User: The target is a CARD domain-containing protein from Plectus sambesii.

Target sequence: MDELKQKAIKRHYANLVKCMNPLYVMDHLAHLLSLEDMELIRDSSSRPDKNRALLTMLFRQGEELKPFECFVEALKKTNQNHGNLAKDIIETYEHENGGVLADVPRTSLPAGEKTEHGLQM

Starting binder sequence: GGKMIEFNLVIVQQVDGKWVAYLNNPYENIDIEISGPDLTPEDLFELAKEELRKRGYEVEEKYKIVEKDDIWIQIKIYARR

In silico complex, binder last:
Amino acid sequence: MDELKQKAIKRHYANLVKCMNPLYVMDHLAHLLSLEDMELIRDSSSRPDKNRALLTMLFRQGEELKPFECFVEALKKTNQNHGNLAKDIIETYEHENGGVLADVPRTSLPAGEKTEHGLQM
Amino acid sequence: GGKMIEFNLVIVQQVDGKWVAYLNNPYENIDIEISGPDLTPEDLFELAKEELRKRGYEVEEKYKIVEKDDIWIQIKIYARR
Repeated sequence: MDELKQKAIKRHYANLVKCMNPLYVMDHLAHLLSLEDMELIRDSSSRPDKNRALLTMLFRQGEELKPFECFVEALKKTNQNHGNLAKDIIETYEHENGGVLADVPRTSLPAGEKTEHGLQM
Repeated sequence: GGKMIEFNLVIVQQVDGKWVAYLNNPYENIDIEISGPDLTPEDLFELAKEELRKRGYEVEEKYKIVEKDDIWIQIKIYARR
């Protein structure tokens, strides 16, 4: 996902983690998520953990798949409260990018995954 | 000590410009929000480590930055119990 689109979502991280319905939103993102990714989300123990996993997988999607636009649409399709979150995220993105004339380069984050497997536990 | 335990820490700047931290590990039943007036990312990192110490963890000096940008820092904190 484009860096500035990720930042717009990250600004709303608290509300998304606490309030998003991960399974309903994920059902509208099935074309972006692998079966393995969807199983990992379903197997997470709590709503906050499901939402963290969903957002992490969403940020990893290539910009060519339009993951931000798909996510915003998935929120709108879920219900009115999620549609309000989508509106807030869009307004944040537009505000931070100077509205219609955003001159920000379209760059993916370095795909160097930082490490999916982390350090040993 | 016991096994090394990994905690996920997210430090993020909200739309109002305030920094907030989220410390979690589902296997340890940790899911904590850390906030306050005029806190820096460095303050929030130290407060997250102190919260683990208060809960009986020995926090390792080593940590890993998973991702960092101007509004987002994701850190793996290591501790023993």

Expert: All structures here are computed, and every effect on binding is a prediction drawn from them, not a measurement.

User: What do the binder mutations V12L and D69N do?

Expert: Computed binding goes down. Binder Val12 rests against target Lys10, whereas leucine meets target Tyr13 instead. Neutral Asn69 loses the salt bridge Asp69 makes with Lys10, and as the binder shifts, its Val15 leaves target Thr92. A looser hold on Lys10 may contribute, and both mutations are dropped.

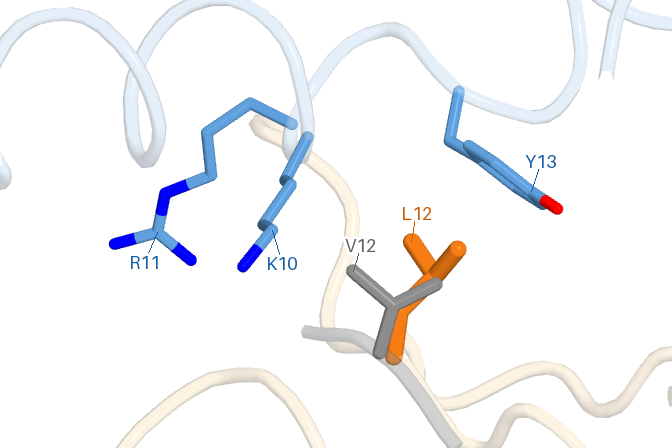
V12L is shown near target Lys10, Arg11 and Tyr13, with the old side chain gray, the new one orange and target residues blue. Each close-up shows one of several predicted models, with close polar atoms joined by dashes; only those that persist from model to model count as bonds in the text.

User: How about D31F with E67D?

Expert: The pair is computed to be highly unfavorable, leaving no reliable binding arrangement. In the starting design, binder Asp31 and Glu67 form salt bridges with target Arg52 and Lys10, respectively. Phenylalanine has no charge and aspartate has less reach than glutamate, so both pairings could suffer.

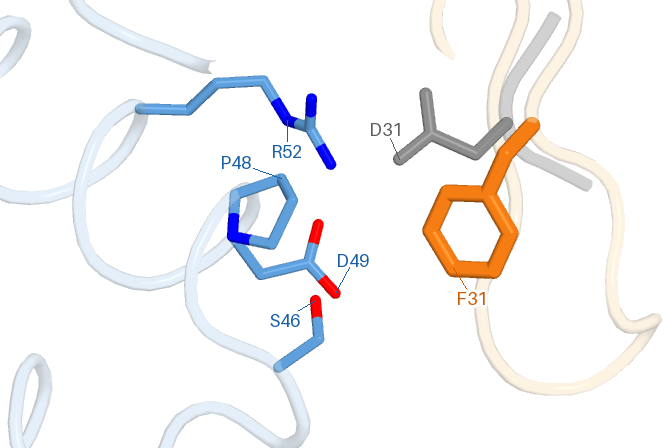
D31F is shown with target Ser46, Pro48, Asp49 and Arg52.

User: What happens with Q13N, N25I, D31R and E67D?

Expert: This variant is far inferior by the score. Binder Arg31 puts positive charge beside target Arg52, probably turning attraction into repulsion, and Asp67 only grazes target Lys10. Binder Asn13 still hydrogen-bonds to target Arg11 but loses the backbone bond Gln13 makes, while position 25 has no lasting contact either way. The binder moves, gaining some contacts and losing others.

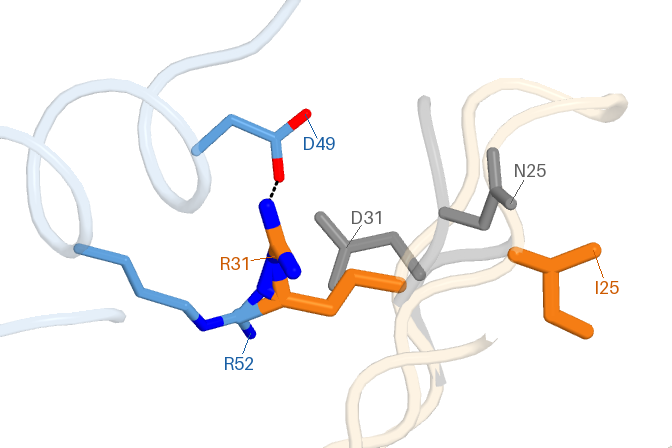
D31R and N25I are shown with target Asp49 and Arg52, the old binder overlaid on the new pose.

User: And D31E together with D70L?

Expert: Computed binding falls sharply, and the binder's placement becomes uncertain. Glu31 keeps the charge that pairs with target Arg52 but is longer. Leucine removes the charge through which binder loop residue Asp70 pairs with target Lys7. Either mutation could be responsible.

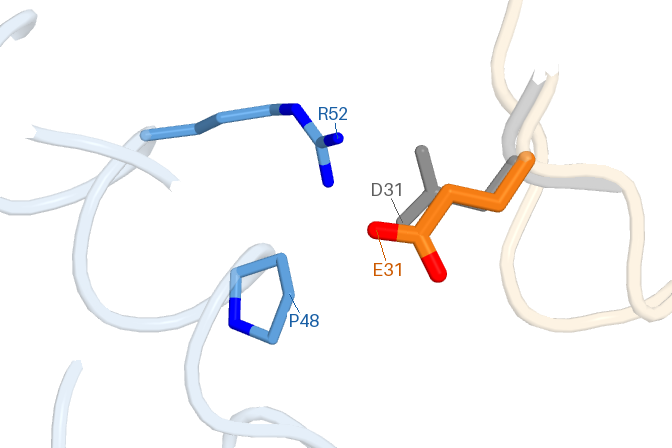
D31E is shown with target Pro48 and Arg52, overlaid on the earlier pose.

User: What about V10A, Y22F, V66L and D69F?

Expert: They make a much poorer predicted binder, with no dependable docking. Binder Val10 and Tyr22 normally lie against target Tyr13, with Tyr22 also covering target Ala14. The mutations shrink the valine, remove the tyrosine hydroxyl and take away the charge binder Asp69 offers target Lys10. Binder Val66 has no stable target contact to lose. Their effects cannot be separated.

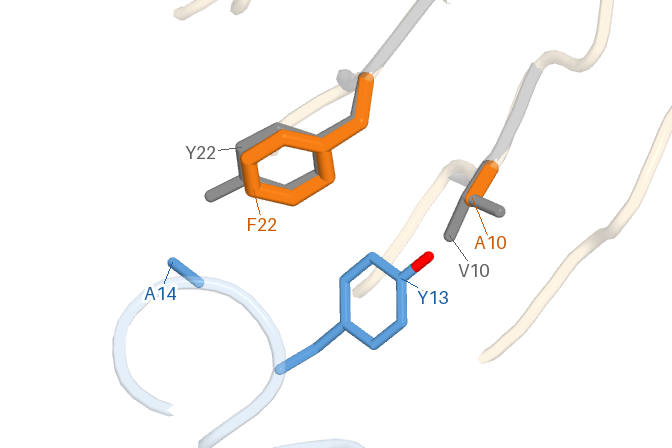
Y22F and V10A are shown with target Tyr13 and Ala14, overlaid on the earlier pose.

User: How do P26L and W72Y fare?

Expert: They are predicted to be severely damaging, and no trustworthy complex emerges. Binder Pro26 sits in a loop against target Asp49, while binder Trp72 lies against target Lys10 and Tyr13. Replacing proline may loosen the loop, and tyrosine's smaller ring may cover less of that surface.

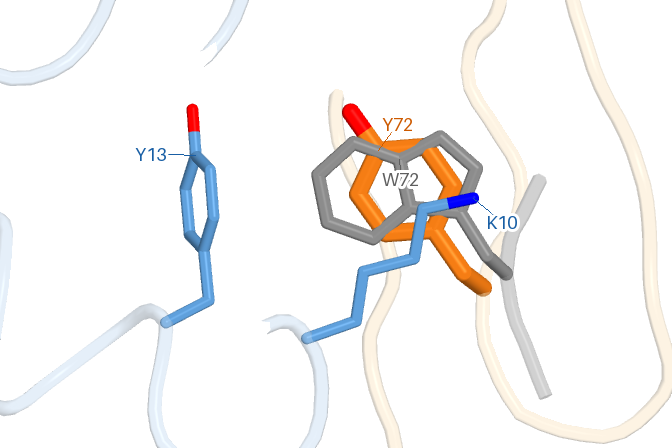
W72Y is shown with target Lys10 and Tyr13.

User: What is the effect of E6F and N24E?

Expert: The result is far inferior by the score, without a credible binding position. Binder Glu6 has no persistent target contact, while Asn24 touches target Arg52. Glutamate might seem to suit an arginine, though acidic target Asp49 is also nearby. The contacts do not settle the cause.

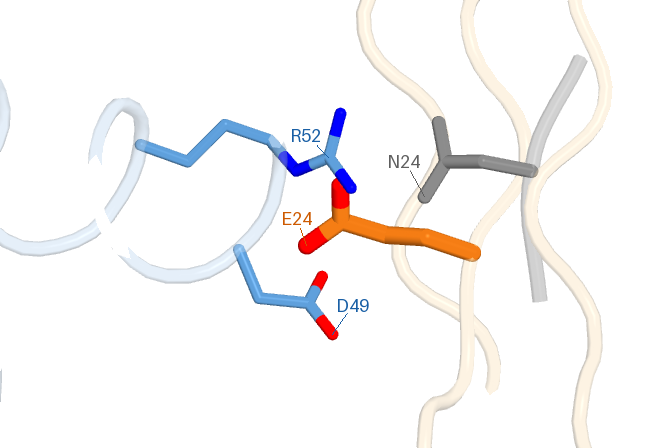
N24E is shown with target Asp49 and Arg52.

User: And M4K, P26T, K64L and E67P?

Expert: Computed binding drops steeply, and the binder cannot be placed with confidence. Its Met4 and Lys64 have no regular target contacts, but Thr26 replaces the proline against target Asp49. Pro67 removes the charge facing target Lys10 and, lacking a backbone amide hydrogen, may disrupt the binder's fourth strand.

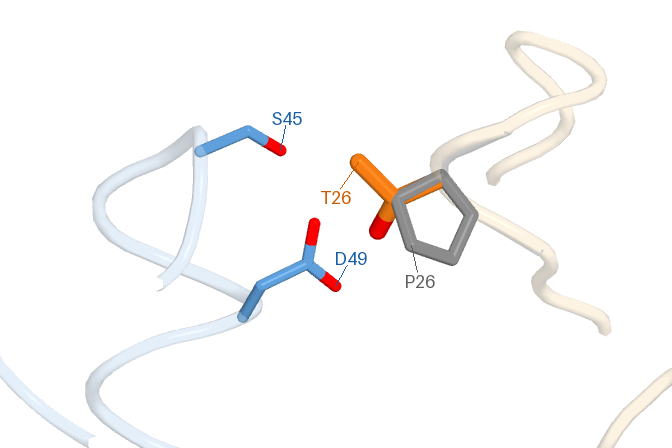
P26T is shown with target Ser45 and Asp49, overlaid on the earlier pose.

User: What comes of Q13L, Q14A, N24Y and P26S?

Expert: Together they give a better predicted binder, which becomes the best design so far. Binder Leu13 keeps the backbone hydrogen bond to target Arg11, trading glutamine's side-chain bond for nonpolar contact. Ala14 adds a backbone bond to Arg11, which Gln14 only brushes. Binder Tyr24 lies against target Arg52, as Asn24 does, and Ser26 lightly touches target Ser45 and Asp49.

The binder shifts, moving its Val15 from target Thr92 to His12, while its Asp69 leaves target Lys10 and approaches the like-charged target Glu3. A firmer backbone hold on Arg11 may outweigh that cost, though no mutation is tested alone.

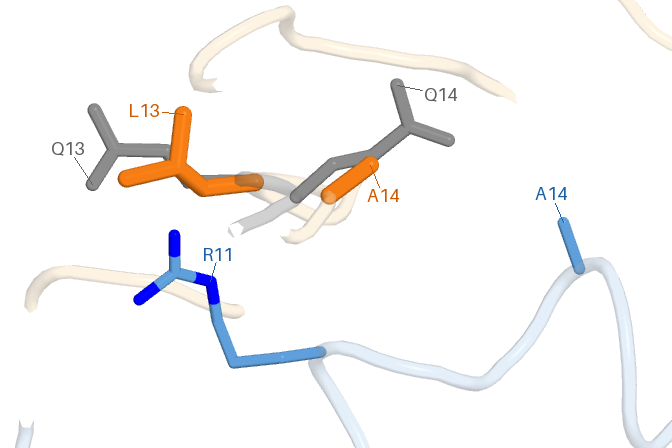
Q13L and Q14A are shown with target Arg11 and Ala14.

User: What do G17D and I32T do to that design?

Expert: They are predicted to be advantageous and are carried into the best design so far. Binder Gly17 scarcely reaches target Arg11, but aspartate forms a salt bridge with it. Binder position 32 has no consistent target contact before or after. The new charge pair is a plausible cause, although the pose also moves and binder Leu13 stops packing against Arg11.

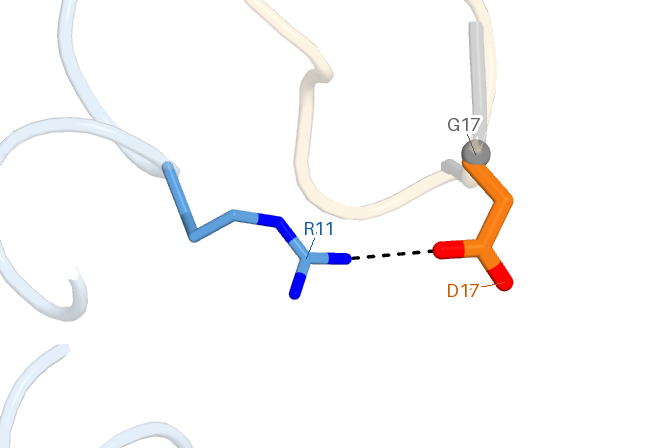
G17D is shown with target Arg11.

User: How about V12Q and E33I?

Expert: This combination is computed to be strongly unfavorable, with no convincing bound arrangement. In the best design so far, binder Val12 nestles against target Lys10 and Tyr13, and binder Glu33 pairs with target Lys18. Glutamine brings polarity to a packing contact, and isoleucine cannot form a salt bridge, so both may hurt.

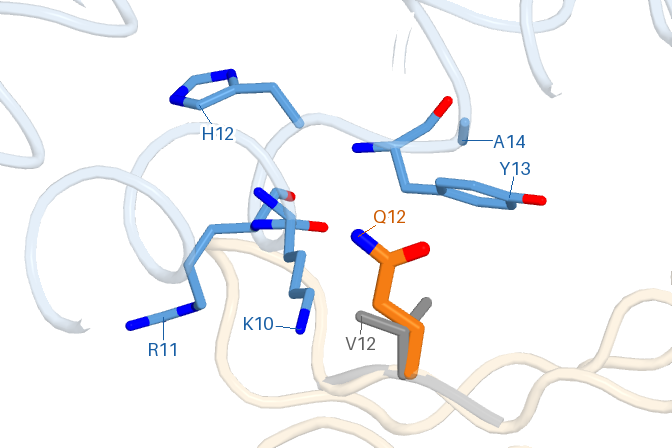
V12Q is shown with target Lys10 through Ala14, overlaid on the earlier pose.

User: And S26L with E33M?

Expert: Computed binding goes down a long way. In the best design so far, binder Ser26 hydrogen-bonds to target Ser45 and Asp49, whereas leucine has no hydroxyl and only skims them. Binder Met33 loses the salt bridge to target Lys18 and finds no lasting substitute. Both sites seem to prefer polar partners.

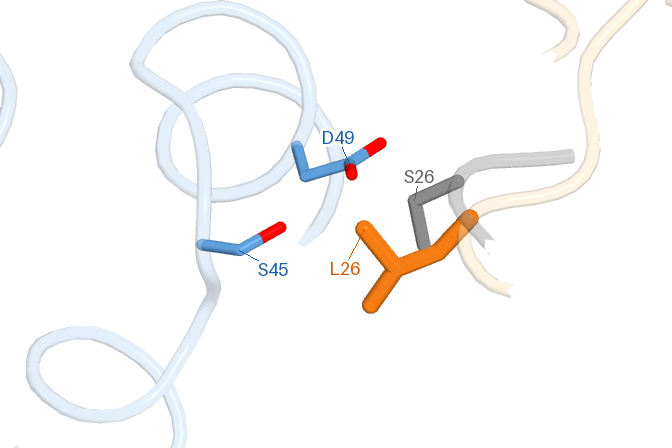
S26L is shown with target Ser45 and Asp49.

User: What about V12M and L13A?

Expert: The variant is a far poorer predicted binder. Binder Met12 contacts target Arg11 and Tyr13, where valine contacts Lys10 and Tyr13, and Ala13 keeps its backbone bond to Arg11. The binder shifts, pulling its Val10 and Tyr22 off target Tyr13 and breaking Val15's backbone bond to Arg11. The longer methionine may be displacing its neighbors, though Ala13 could contribute.

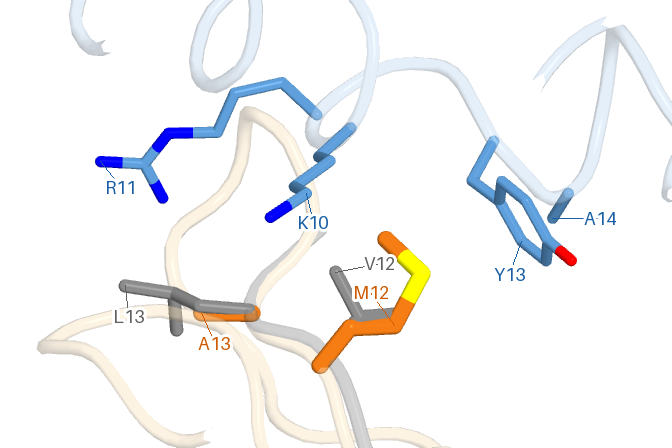
V12M and L13A are shown with target Lys10, Arg11, Tyr13 and Ala14, the old binder overlaid on the new pose.

User: How do V10I and A14W turn out?

Expert: They are predicted to be very damaging, leaving the docking unresolved. Isoleucine enlarges binder Val10, which sits against target Tyr13. Tryptophan adds much more bulk at binder Ala14, whose backbone bonds to target Arg11. Crowding at this close approach is a reasonable guess.

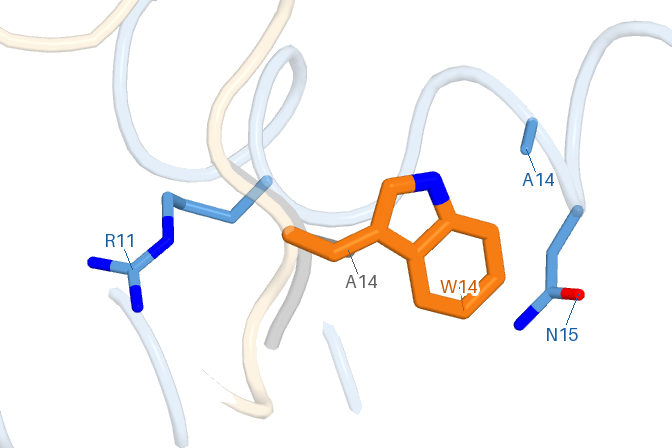
A14W is shown with target Arg11, Ala14 and Asn15.

User: What happens with V10L, V15D, D31E and I71V?

Expert: The set is greatly inferior by the score and yields no reliable complex. Binder Val15 bonds backbone to backbone with target Arg11 and packs against it and His12, a snug setting that may not suit aspartate's charge. The other mutations enlarge binder Val10 beside target Tyr13, lengthen Asp31 beside target Arg52, and trim Ile71 beside target Lys7 and Arg11. None can be singled out.

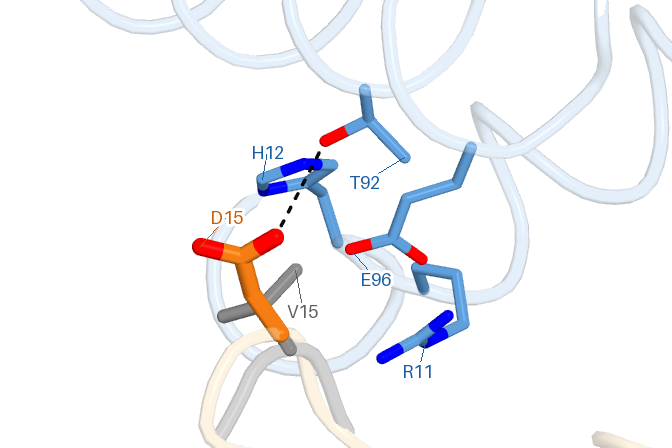
V15D is shown with target Arg11, His12, Thr92 and Glu96.

User: And Y22L with R55N?

Expert: Computed binding goes up, and both mutations are kept. Binder Leu22 covers target Tyr13 and Ala14 just as tyrosine does, so an aromatic ring appears unnecessary. Position 55, in the binder's helix, has no sustained target contact either way. A shift takes binder Asp69 away from target Glu3 and Lys7. Relief of the repulsion from Glu3 may help, but neither mutation can claim the gain alone.

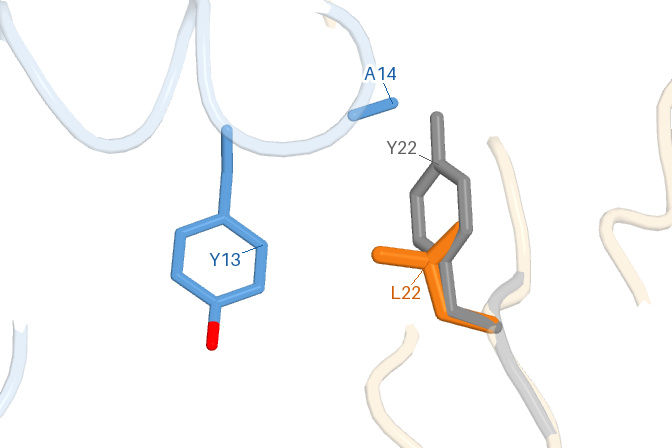
Y22L is shown with target Tyr13 and Ala14, the old binder overlaid on the new pose.

User: Which design is best overall, and what does this target want?

Expert: The best carries Q13L, Q14A, G17D, Y22L, N24Y, P26S, I32T and R55N. It is a far better predicted binder than the start, with a confidently modeled interface.

Final sequence: GGKMIEFNLVIVLAVDDKWVALLYNSYENIDTEISGPDLTPEDLFELAKEELRKNGYEVEEKYKIVEKDDIWIQIKIYARR

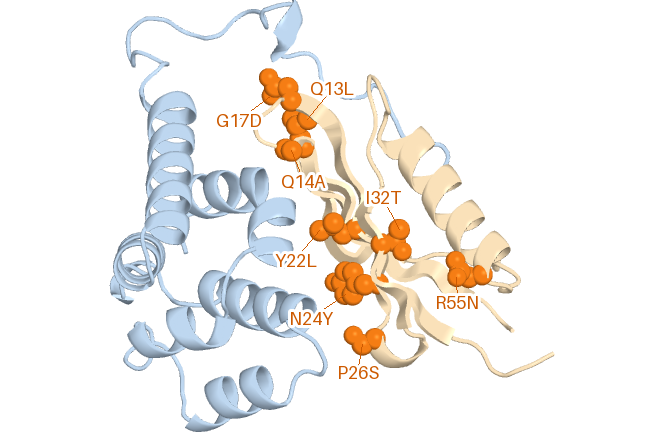
The whole final complex is shown with the target pale blue, the binder pale orange and side chains that differ from the start as orange spheres.

The predictions favor a close hold on target Arg11, through backbone hydrogen bonds from binder Leu13, a small Ala14 and Val15, plus a salt bridge from Asp17. They favor nonpolar packing around target Lys7, Lys10, Tyr13 and Ala14, supplied by binder Val10, Val12, Leu22, Ile71 and Trp72. Acidic binder residues meet the surrounding positive charges: Asp70 with target Lys7, Glu67 with Lys10, Glu33 with Lys18, and Asp31 with Arg52. Binder Tyr24 also rests against Arg52, while the small, polar Ser26 bonds to target Ser45 and Asp49.

The predictions disfavor removing or reversing those acidic charges, changing the length of binder Asp31 or Glu67, enlarging positions 10, 12 or 14, placing a charge at 15, or putting leucine at 26. Since every trial combines mutations, these preferences are inferences about individual positions.